Interviewer: What chemical problem does this site pose?

Designer: The target, a phage portal protein from Lactobacillus gallinarum, offers a mostly helical surface where greasy side chains lie among charged and polar ones. A binder must cover the former without stranding the latter away from water. Every structure and outcome here is computed, and none is measured.

Interviewer: The target sequence is: MAEDISAFLKKNVEDVIKVKEVNIKRFNKPFKIKSLTEDEVTNLRKIATVKTVNRRTGQTTTSTDDDRFSSLIVAKSVVYPDLDNAELQTDYGTPGDPEKLLGKMLRPGEYNKLAEAVMEASDLGESTDDLVEKTKN

The starting minibinder, 64 residues long, is: SISAKAMLVAALQWGMLRKADEEAEEKGEEGEEAERARREREEQRRELKEIIRRYWEEKDREEQ

Co-folded model of the target and the binder:
């Protein structure tokens, strides 16, 4: 009936974007992270992609900077603190660079705590063990 | 084929393994167990990178 189509309207569907709080003891307020859409991830891949053109042949080689791609995913997921805040960026010596800012703010273990939360918020559903088993096939 | 979710997990786990290497260096972990752990993380990163590469290769092929 007409109510069947209404089941797909945004107001009647759970928000696809999840927001999760992550407490990191060194900071007096929790980080907040959101899930990413496929369009956002595709855009981040493009940003992390390096295209090299051979000047002699005109051939193009494309490669993804894996380190930057993973960093962009985590940084894009952070909605609080605002990594685009100029005062914050200046304080850590990374003006105009929100992904580098996050790396300066966090210890490796703290960063991984955020990365785990991003995986959970994205509703990936797969553990590290599950992923490894799927890739063995 | 590789799902978008599996690719995203692989990318995040790849980055987490890099951070684990940094943490081990900061703690000054040395010896045979530390070396073995480093080699295992490097091996896992290679596998994760292959997952990411195959996902995008297939995605790019579909959009031709």
């Amino acid at each position: 009936m007409a109510e069947d189509i209404s089941a797909f309207l945004k107001k009647n569907v759970e928000d696809v974007i999840k927001v999760k709080e992550v407490n990191i003891k060194r900071f007096n307020k929790p980080f907040k992270i959101k899930s990413l859409t496929e369009d956002e991830v595709t855009n981040l891949r493009k940003i992390a992609t390096v295209k090299t053109v051979n000047r002699r042949t005109g051939q193009t080689t494309t490669s993804t900077d894996d380190d930057r791609f993973s960093s962009l995913i985590v940084a894009k997921s952070v909605v609080y603190p605002d990594l685009d805040n100029a005062e914050l960026q200046t304080d850590y010596g990374t003006p105009g660079d929100p992904e580098k800012l996050l790396g300066k703010m966090l210890r490796p273990g703290e960063y991984n705590k955020l990365a785990e939360a991003v995986m959970e918020a994205s509703d990936l559903g797969e553990s590290t063990d599950d992923l490894v088993e799927k890739t063995k096939n | 084929s590789i799902s978008a979710k599996a690719m995203l997990v692989a990318a995040l786990q790849w980055g987490m393994l890099r951070k684990a290497d940094e943490e081990a260096e900061e703690k000054g972990e040395e010896g045979e167990e530390a070396e073995r752990a480093r080699r295992e993380r490097e091996e896992q990163r290679r596998e994760l990178k292959e997952i990411i590469r195959r996902y995008w290769e297939e995605k790019d092929r579909e959009e031709q």

We open with Val9Pro, in the binder's first helix. How does it fare?

Designer: It is disfavored by the calculation. Valine only grazes target Met119, but with proline no reliable binding pose emerges. Proline lacks the backbone hydrogen a helix needs, so it probably disturbs the helix itself.

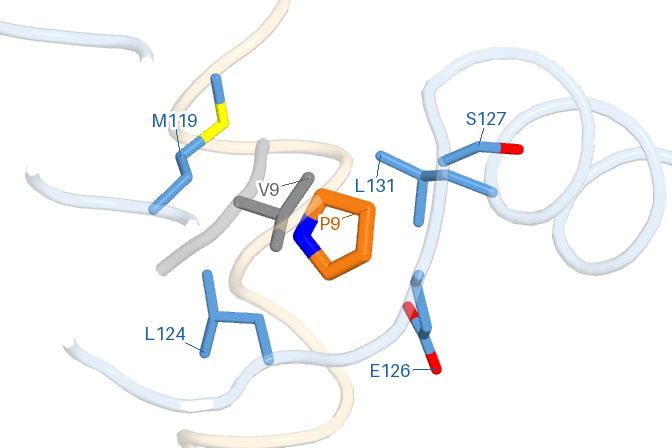
Val9Pro is overlaid on the earlier pose, with the old side chain gray, the new one orange, and target residues, including Met119 and Leu124, blue. Only one of the repeated predictions is pictured each time, with dashes for its possible hydrogen bonds; the text counts only contacts that most of the models share.

Interviewer: What about Gln13Tyr, a turn further along?

Designer: The calculation strongly disfavors it. Glutamine brushes target Met119, whereas the tyrosine variant cannot be placed with confidence. A rigid ring with a polar tip may fit poorly here.

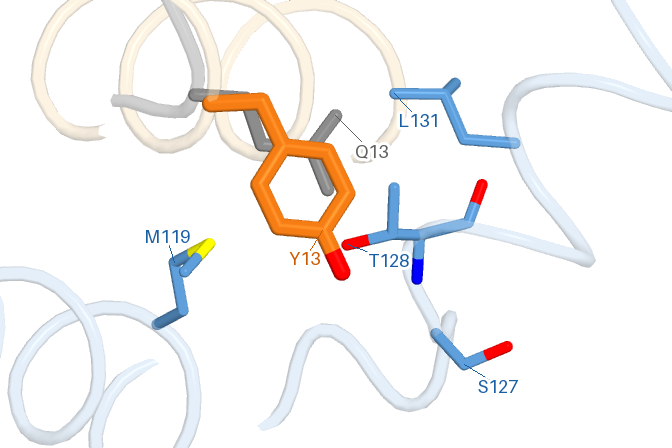
Gln13Tyr is laid onto the earlier pose near target Met119, Thr128 and Leu131.

Interviewer: And Glu22Asp, later in that helix?

Designer: Strongly disfavored. Glutamate only just reaches target Pro108, and aspartate leaves the pose uncertain. The charge is unchanged, so aspartate's weaker preference for helices may matter, but that faint contact explains little.

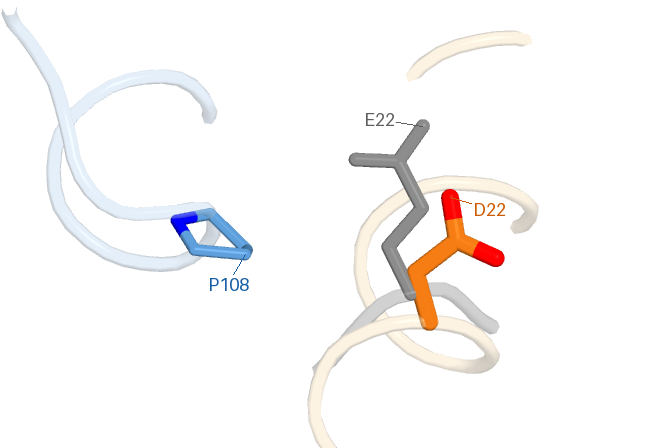
Glu22Asp appears beside target Pro108.

Interviewer: How does Gln13Leu do?

Designer: It is strongly favored by the calculation and becomes the parent, the design that later swaps build on. Leucine settles against target Met119, which glutamine merely skimmed. A nonpolar, helix-friendly side chain plausibly suits that greasy methionine.

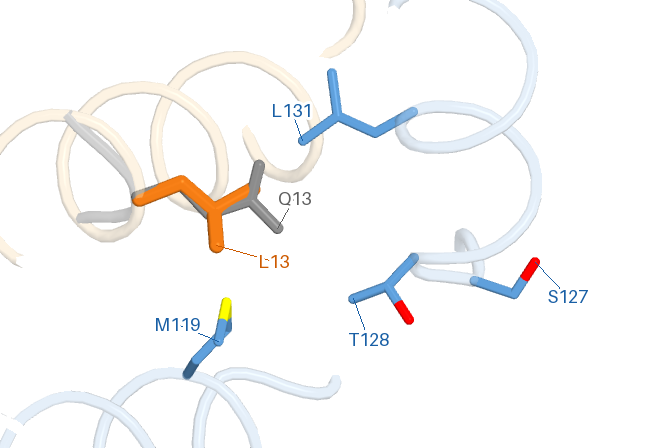
Gln13Leu is shown with target Met119, Thr128 and Leu131.

Interviewer: Next door, what comes of Leu12Met?

Designer: This swap is disfavored. Leucine rests against target Ile73, Val118 and Met119. Methionine keeps those and adds target Val74 and Ala115, while binder Glu26 reaches target Pro108. The wider contact doesn't explain the result, though ordering a more flexible chain may carry a cost.

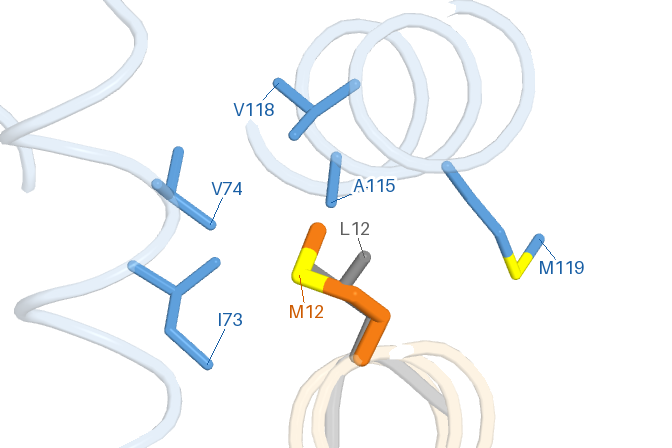
Leu12Met sits among target Ile73, Val74, Ala115, Val118 and Met119.

Interviewer: What of Gly15Leu, midway along the first helix?

Designer: The calculation disfavors it heavily. Glycine lightly touches target Ser70 and Asn112, while leucine presses on Ser70 and Tyr111. Contacts also appear elsewhere, including a hydrogen bond from binder Ala11's backbone to target Ser70. My inference is that the helix lies too close here to carry bulk comfortably.

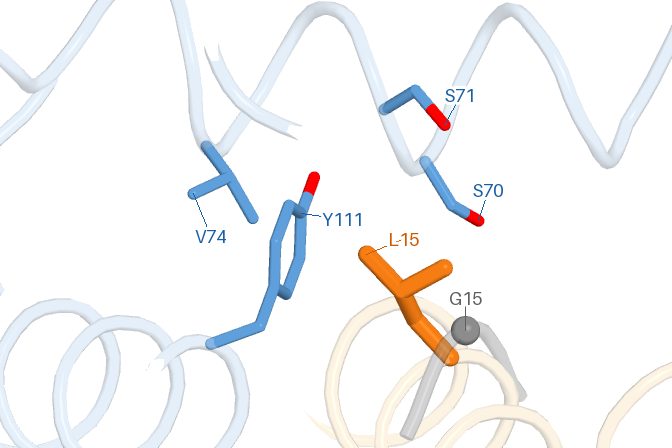
Gly15Leu is drawn with target Ser70, Val74 and Tyr111.

Interviewer: And the round with Leu12Gln?

Designer: It is strongly disfavored. Leucine's fit against target Ile73, Val118 and Met119 gives way to no dependable pose. Burying an amide among those side chains would probably leave its hydrogen bonds unsatisfied.

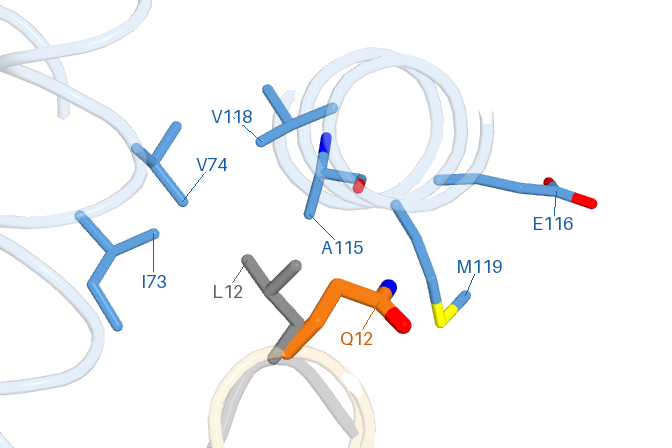
Leu12Gln is overlaid on the parent's pose near target Ile73, Val118 and Met119.

Interviewer: How about Met16Leu, also in the first helix?

Designer: Disfavored, by a wide margin. Methionine lies across target Asn112, Ala115, Glu116 and Met119, with a backbone hydrogen bond to Asn112. Leucine retains only the packing against Asn112 and Met119, and binder Lys19 loses its contact with target Asn112. This stretch seems to need a longer, unbranched chain.

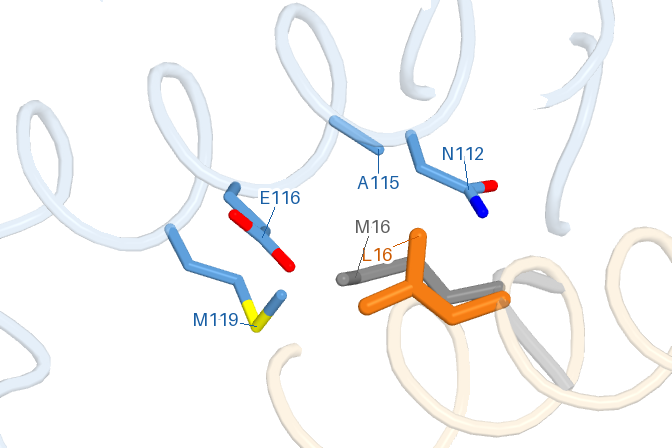
Met16Leu faces target Asn112, Ala115, Glu116 and Met119.

Interviewer: What happens with Leu13Trp?

Designer: The calculation disfavors it, so leucine stays. Both side chains lean on target Met119, which leaves the difference unexplained by contacts. Together with tyrosine, it suggests that large rings suit this spot less well than leucine does.

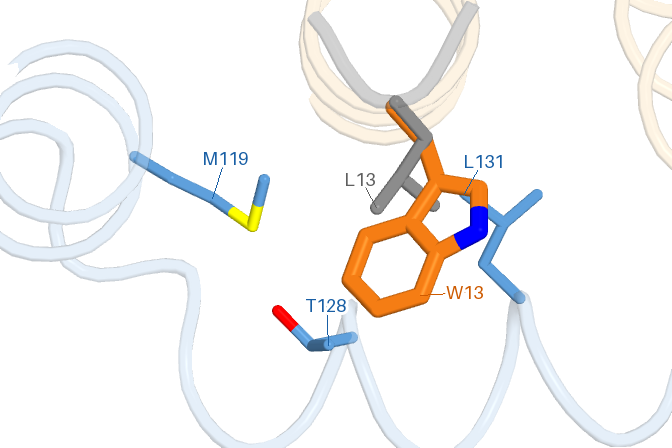
Leu13Trp is shown beside target Met119, Thr128 and Leu131.

Interviewer: Over on the second helix, what about Gln44Met?

Designer: That is favored, and it joins Leu13 in the parent. Glutamine has no lasting contact with the target, but methionine reaches target Thr135. Its flexible nonpolar chain may cover the threonine's methyl group, extending the interface.

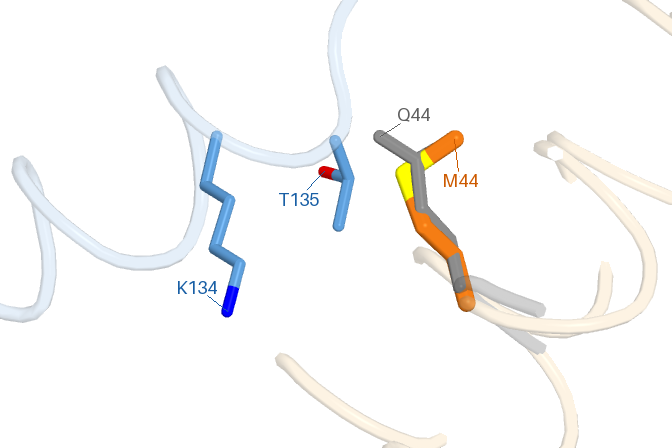
Gln44Met appears with target Lys134 and Thr135.

Interviewer: Back on the first helix, how does Leu17Pro fare?

Designer: It is strongly disfavored by the calculation. Leucine makes no consistent target contact in this parent, yet proline leaves no trustworthy pose. As at position 9, a disrupted helix is the likely cause.

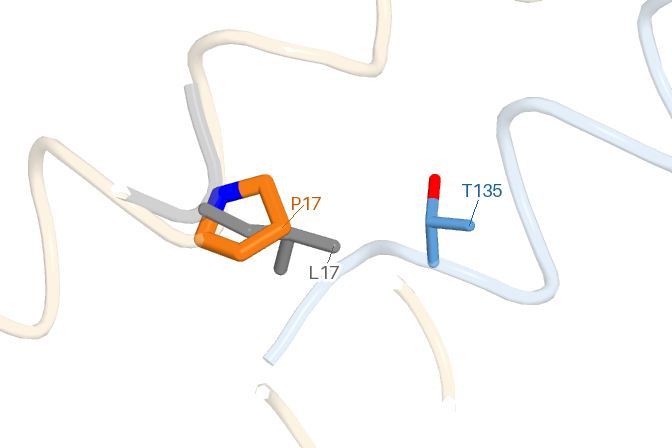
Leu17Pro is laid onto the parent's pose near target Thr135.

Interviewer: And Arg41Leu, in the second helix?

Designer: Sharply disfavored. Neither side chain holds a steady target contact. Elsewhere, binder Val9 meets target Leu131, binder Arg18 meets target Asp67, and binder Trp14 trades packing on Asp67 for a hydrogen bond. Those shifts don't account for so large a setback.

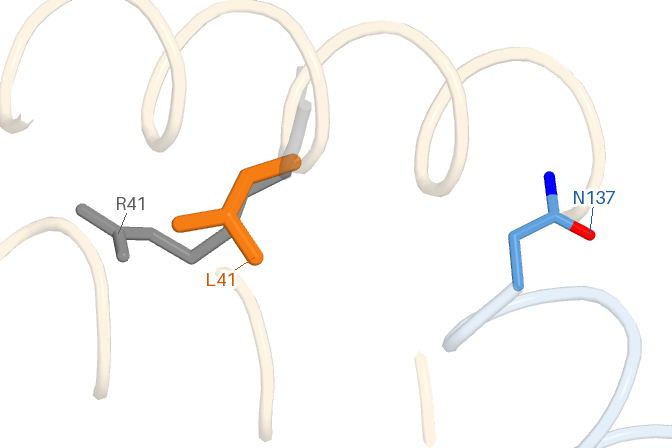
Arg41Leu is drawn with target Asn137.

Interviewer: What does Leu12Phe do?

Designer: The calculation disfavors it, and the binder adopts a different pose. Phenylalanine keeps target Ile73 and Val118, loses Met119, and meets Val41, Ser122 and Leu124. The ring is greasy enough, but apparently the wrong shape for leucine's seat.

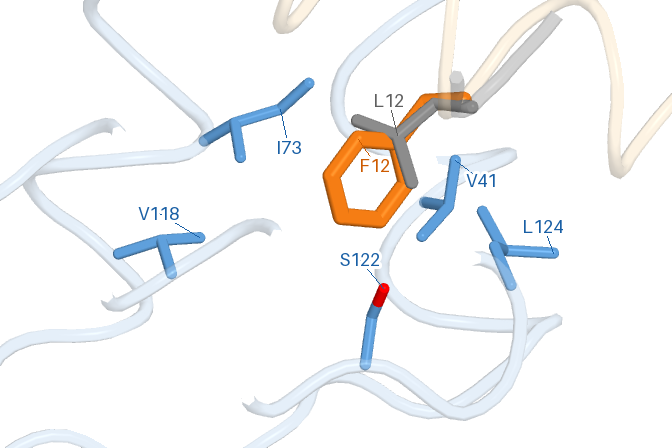
Leu12Phe is shown with the old binder laid onto the new pose, near target Val41, Ile73, Val118, Ser122 and Leu124.

Interviewer: How about Trp56Asn, toward the end of the second helix?

Designer: This one is strongly disfavored. Tryptophan covers target Val41, Thr42 and Arg45, while asparagine instead hydrogen-bonds to target Arg45 and Thr64. Among other shifts, binder Leu8 loses target Leu124. Exposed hydrogen bonds compete with water and probably cannot replace a broad ring's packing.

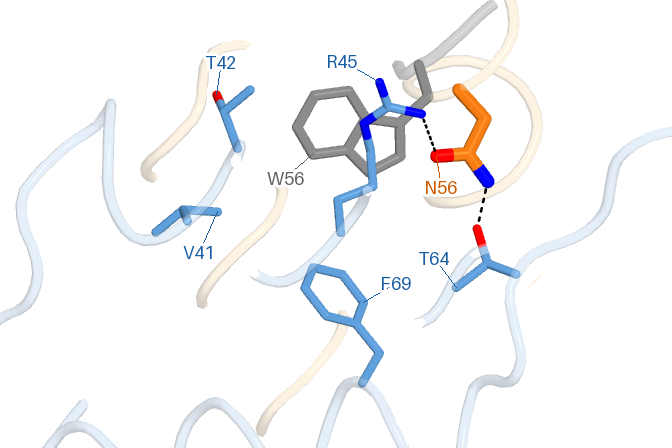
Trp56Asn appears with target Val41, Thr42, Arg45 and Thr64.

Interviewer: What is the outcome for Arg41Trp?

Designer: It is heavily disfavored. Arginine has no stable target partner, yet tryptophan yields no convincing pose. Since both hydrophobic replacements fare badly, arginine may support the binder's own fold or charge balance.

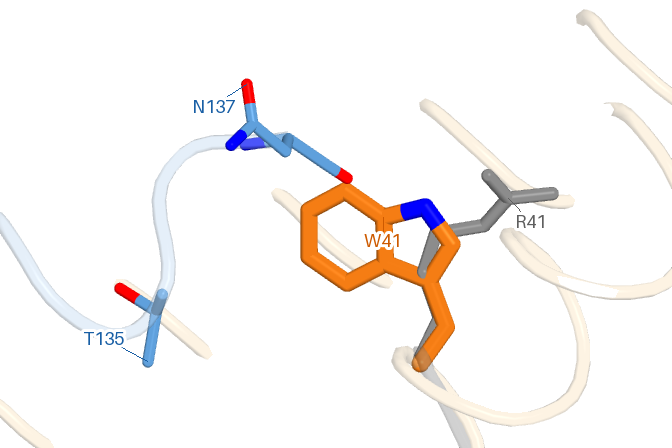
Arg41Trp is overlaid on the parent's pose near target Thr135 and Asn137.

Interviewer: And Trp14Phe, in the first helix?

Designer: The calculation favors it, and the parent now carries it with Leu13 and Met44. Phenylalanine keeps tryptophan's contacts with target Asp66 and Asp67. Binder Ala11 gains a backbone hydrogen bond to target Ser70, and binder Leu17 and Met44 reach target Thr135 and Lys134 respectively, although binder Lys49 stops packing against Asp66. The smaller ring may let the binder settle more snugly.

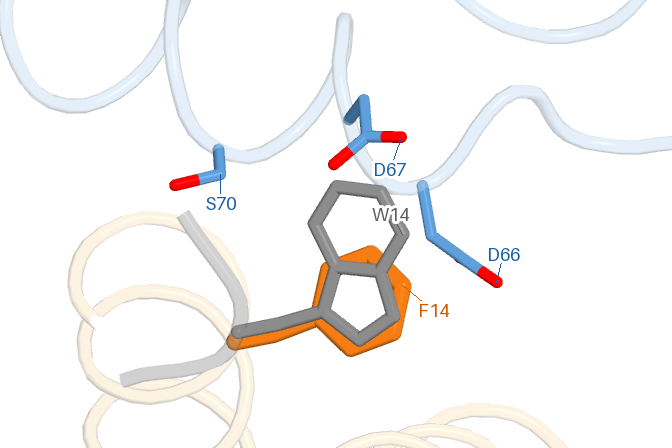
Trp14Phe lies beside target Asp66, Asp67 and Ser70.

Interviewer: What follows from Leu13Glu?

Designer: It is strongly disfavored. In this parent, leucine nestles against target Met119, Leu131, Val132 and Thr135. With glutamate the pose shifts, leaving its negative charge near target Asp66, and binder Leu8, Val9 and Leu17 all lose contacts. Lost hydrophobic packing and charge repulsion probably both contribute.

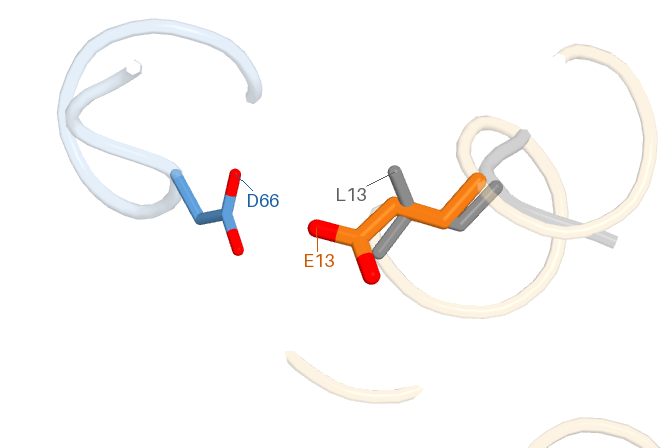
Leu13Glu is shown near target Asp66, with the old binder laid onto the new pose.

Interviewer: How does Lys5Phe fare, near the start of the first helix?

Designer: The calculation is essentially indifferent, so the parent stays. Lysine lies against target Leu124, while phenylalanine meets target Ser122 and Asp123. Binder Val9 loses target Leu124 and Thr128, and binder Leu13 loses target Leu131, so gains and losses may cancel.

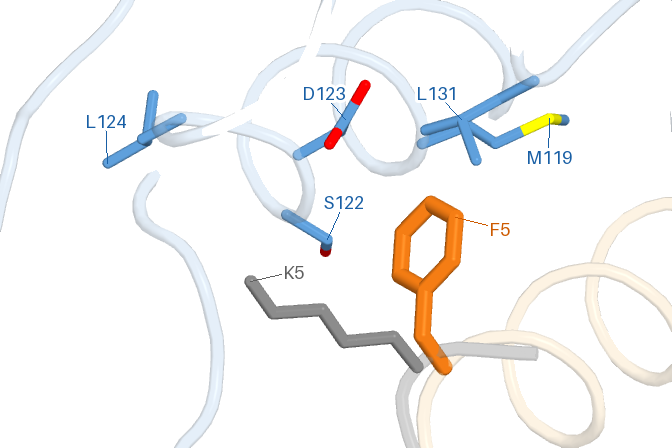
Lys5Phe is drawn with target Ser122, Asp123 and Leu124.

Interviewer: Which design comes out best overall?

Designer: Gln13Leu/Trp14Phe/Gln44Met, which is strongly favored over the start and has a confidently predicted interface. Its sequence is: SISAKAMLVAALLFGMLRKADEEAEEKGEEGEEAERARREREEMRRELKEIIRRYWEEKDREEQ

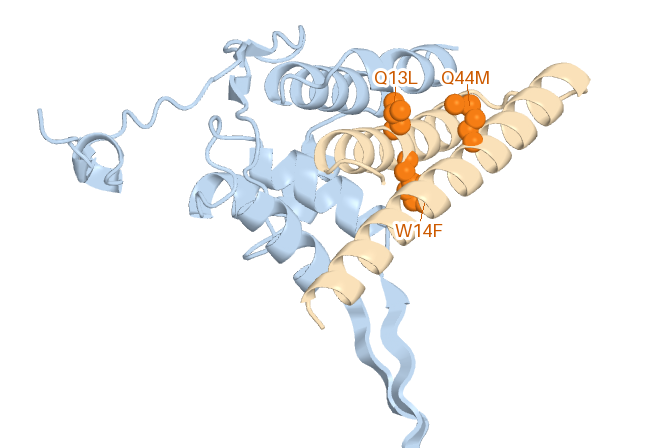
The whole final complex shows the target in pale blue and the binder in pale orange, with the Gln13Leu/Trp14Phe/Gln44Met side chains as orange spheres.

Interviewer: So what does this target want from a binder?

Designer: The predictions favor an unbroken first helix with a carefully sized nonpolar face. They prefer leucine at 12 against target Ile73, Val118 and Met119, leucine at 13 against target Met119, Leu131, Val132 and Thr135, and methionine at 16 reaching from target Asn112 to Met119. Phenylalanine is preferred to tryptophan at 14, and glycine to leucine at 15, beside target Ser70.

On the second helix, they favor methionine at 44 against target Lys134 and Thr135, and tryptophan at 56 over target Val41, Thr42 and Arg45. Modelled salt bridges, untested by any swap, join binder Arg18 and Arg45 to target Asp67, binder Lys49 to target Asp66, and binder Asp60 to target Arg45.

The predictions argue against proline in the first helix, polar groups or large rings at 12 and 13, shortening binder Glu22, and hydrophobic replacements for binder Arg41. Extra contacts alone are a poor guide here, and the shape of each side chain appears to matter as much as its greasiness.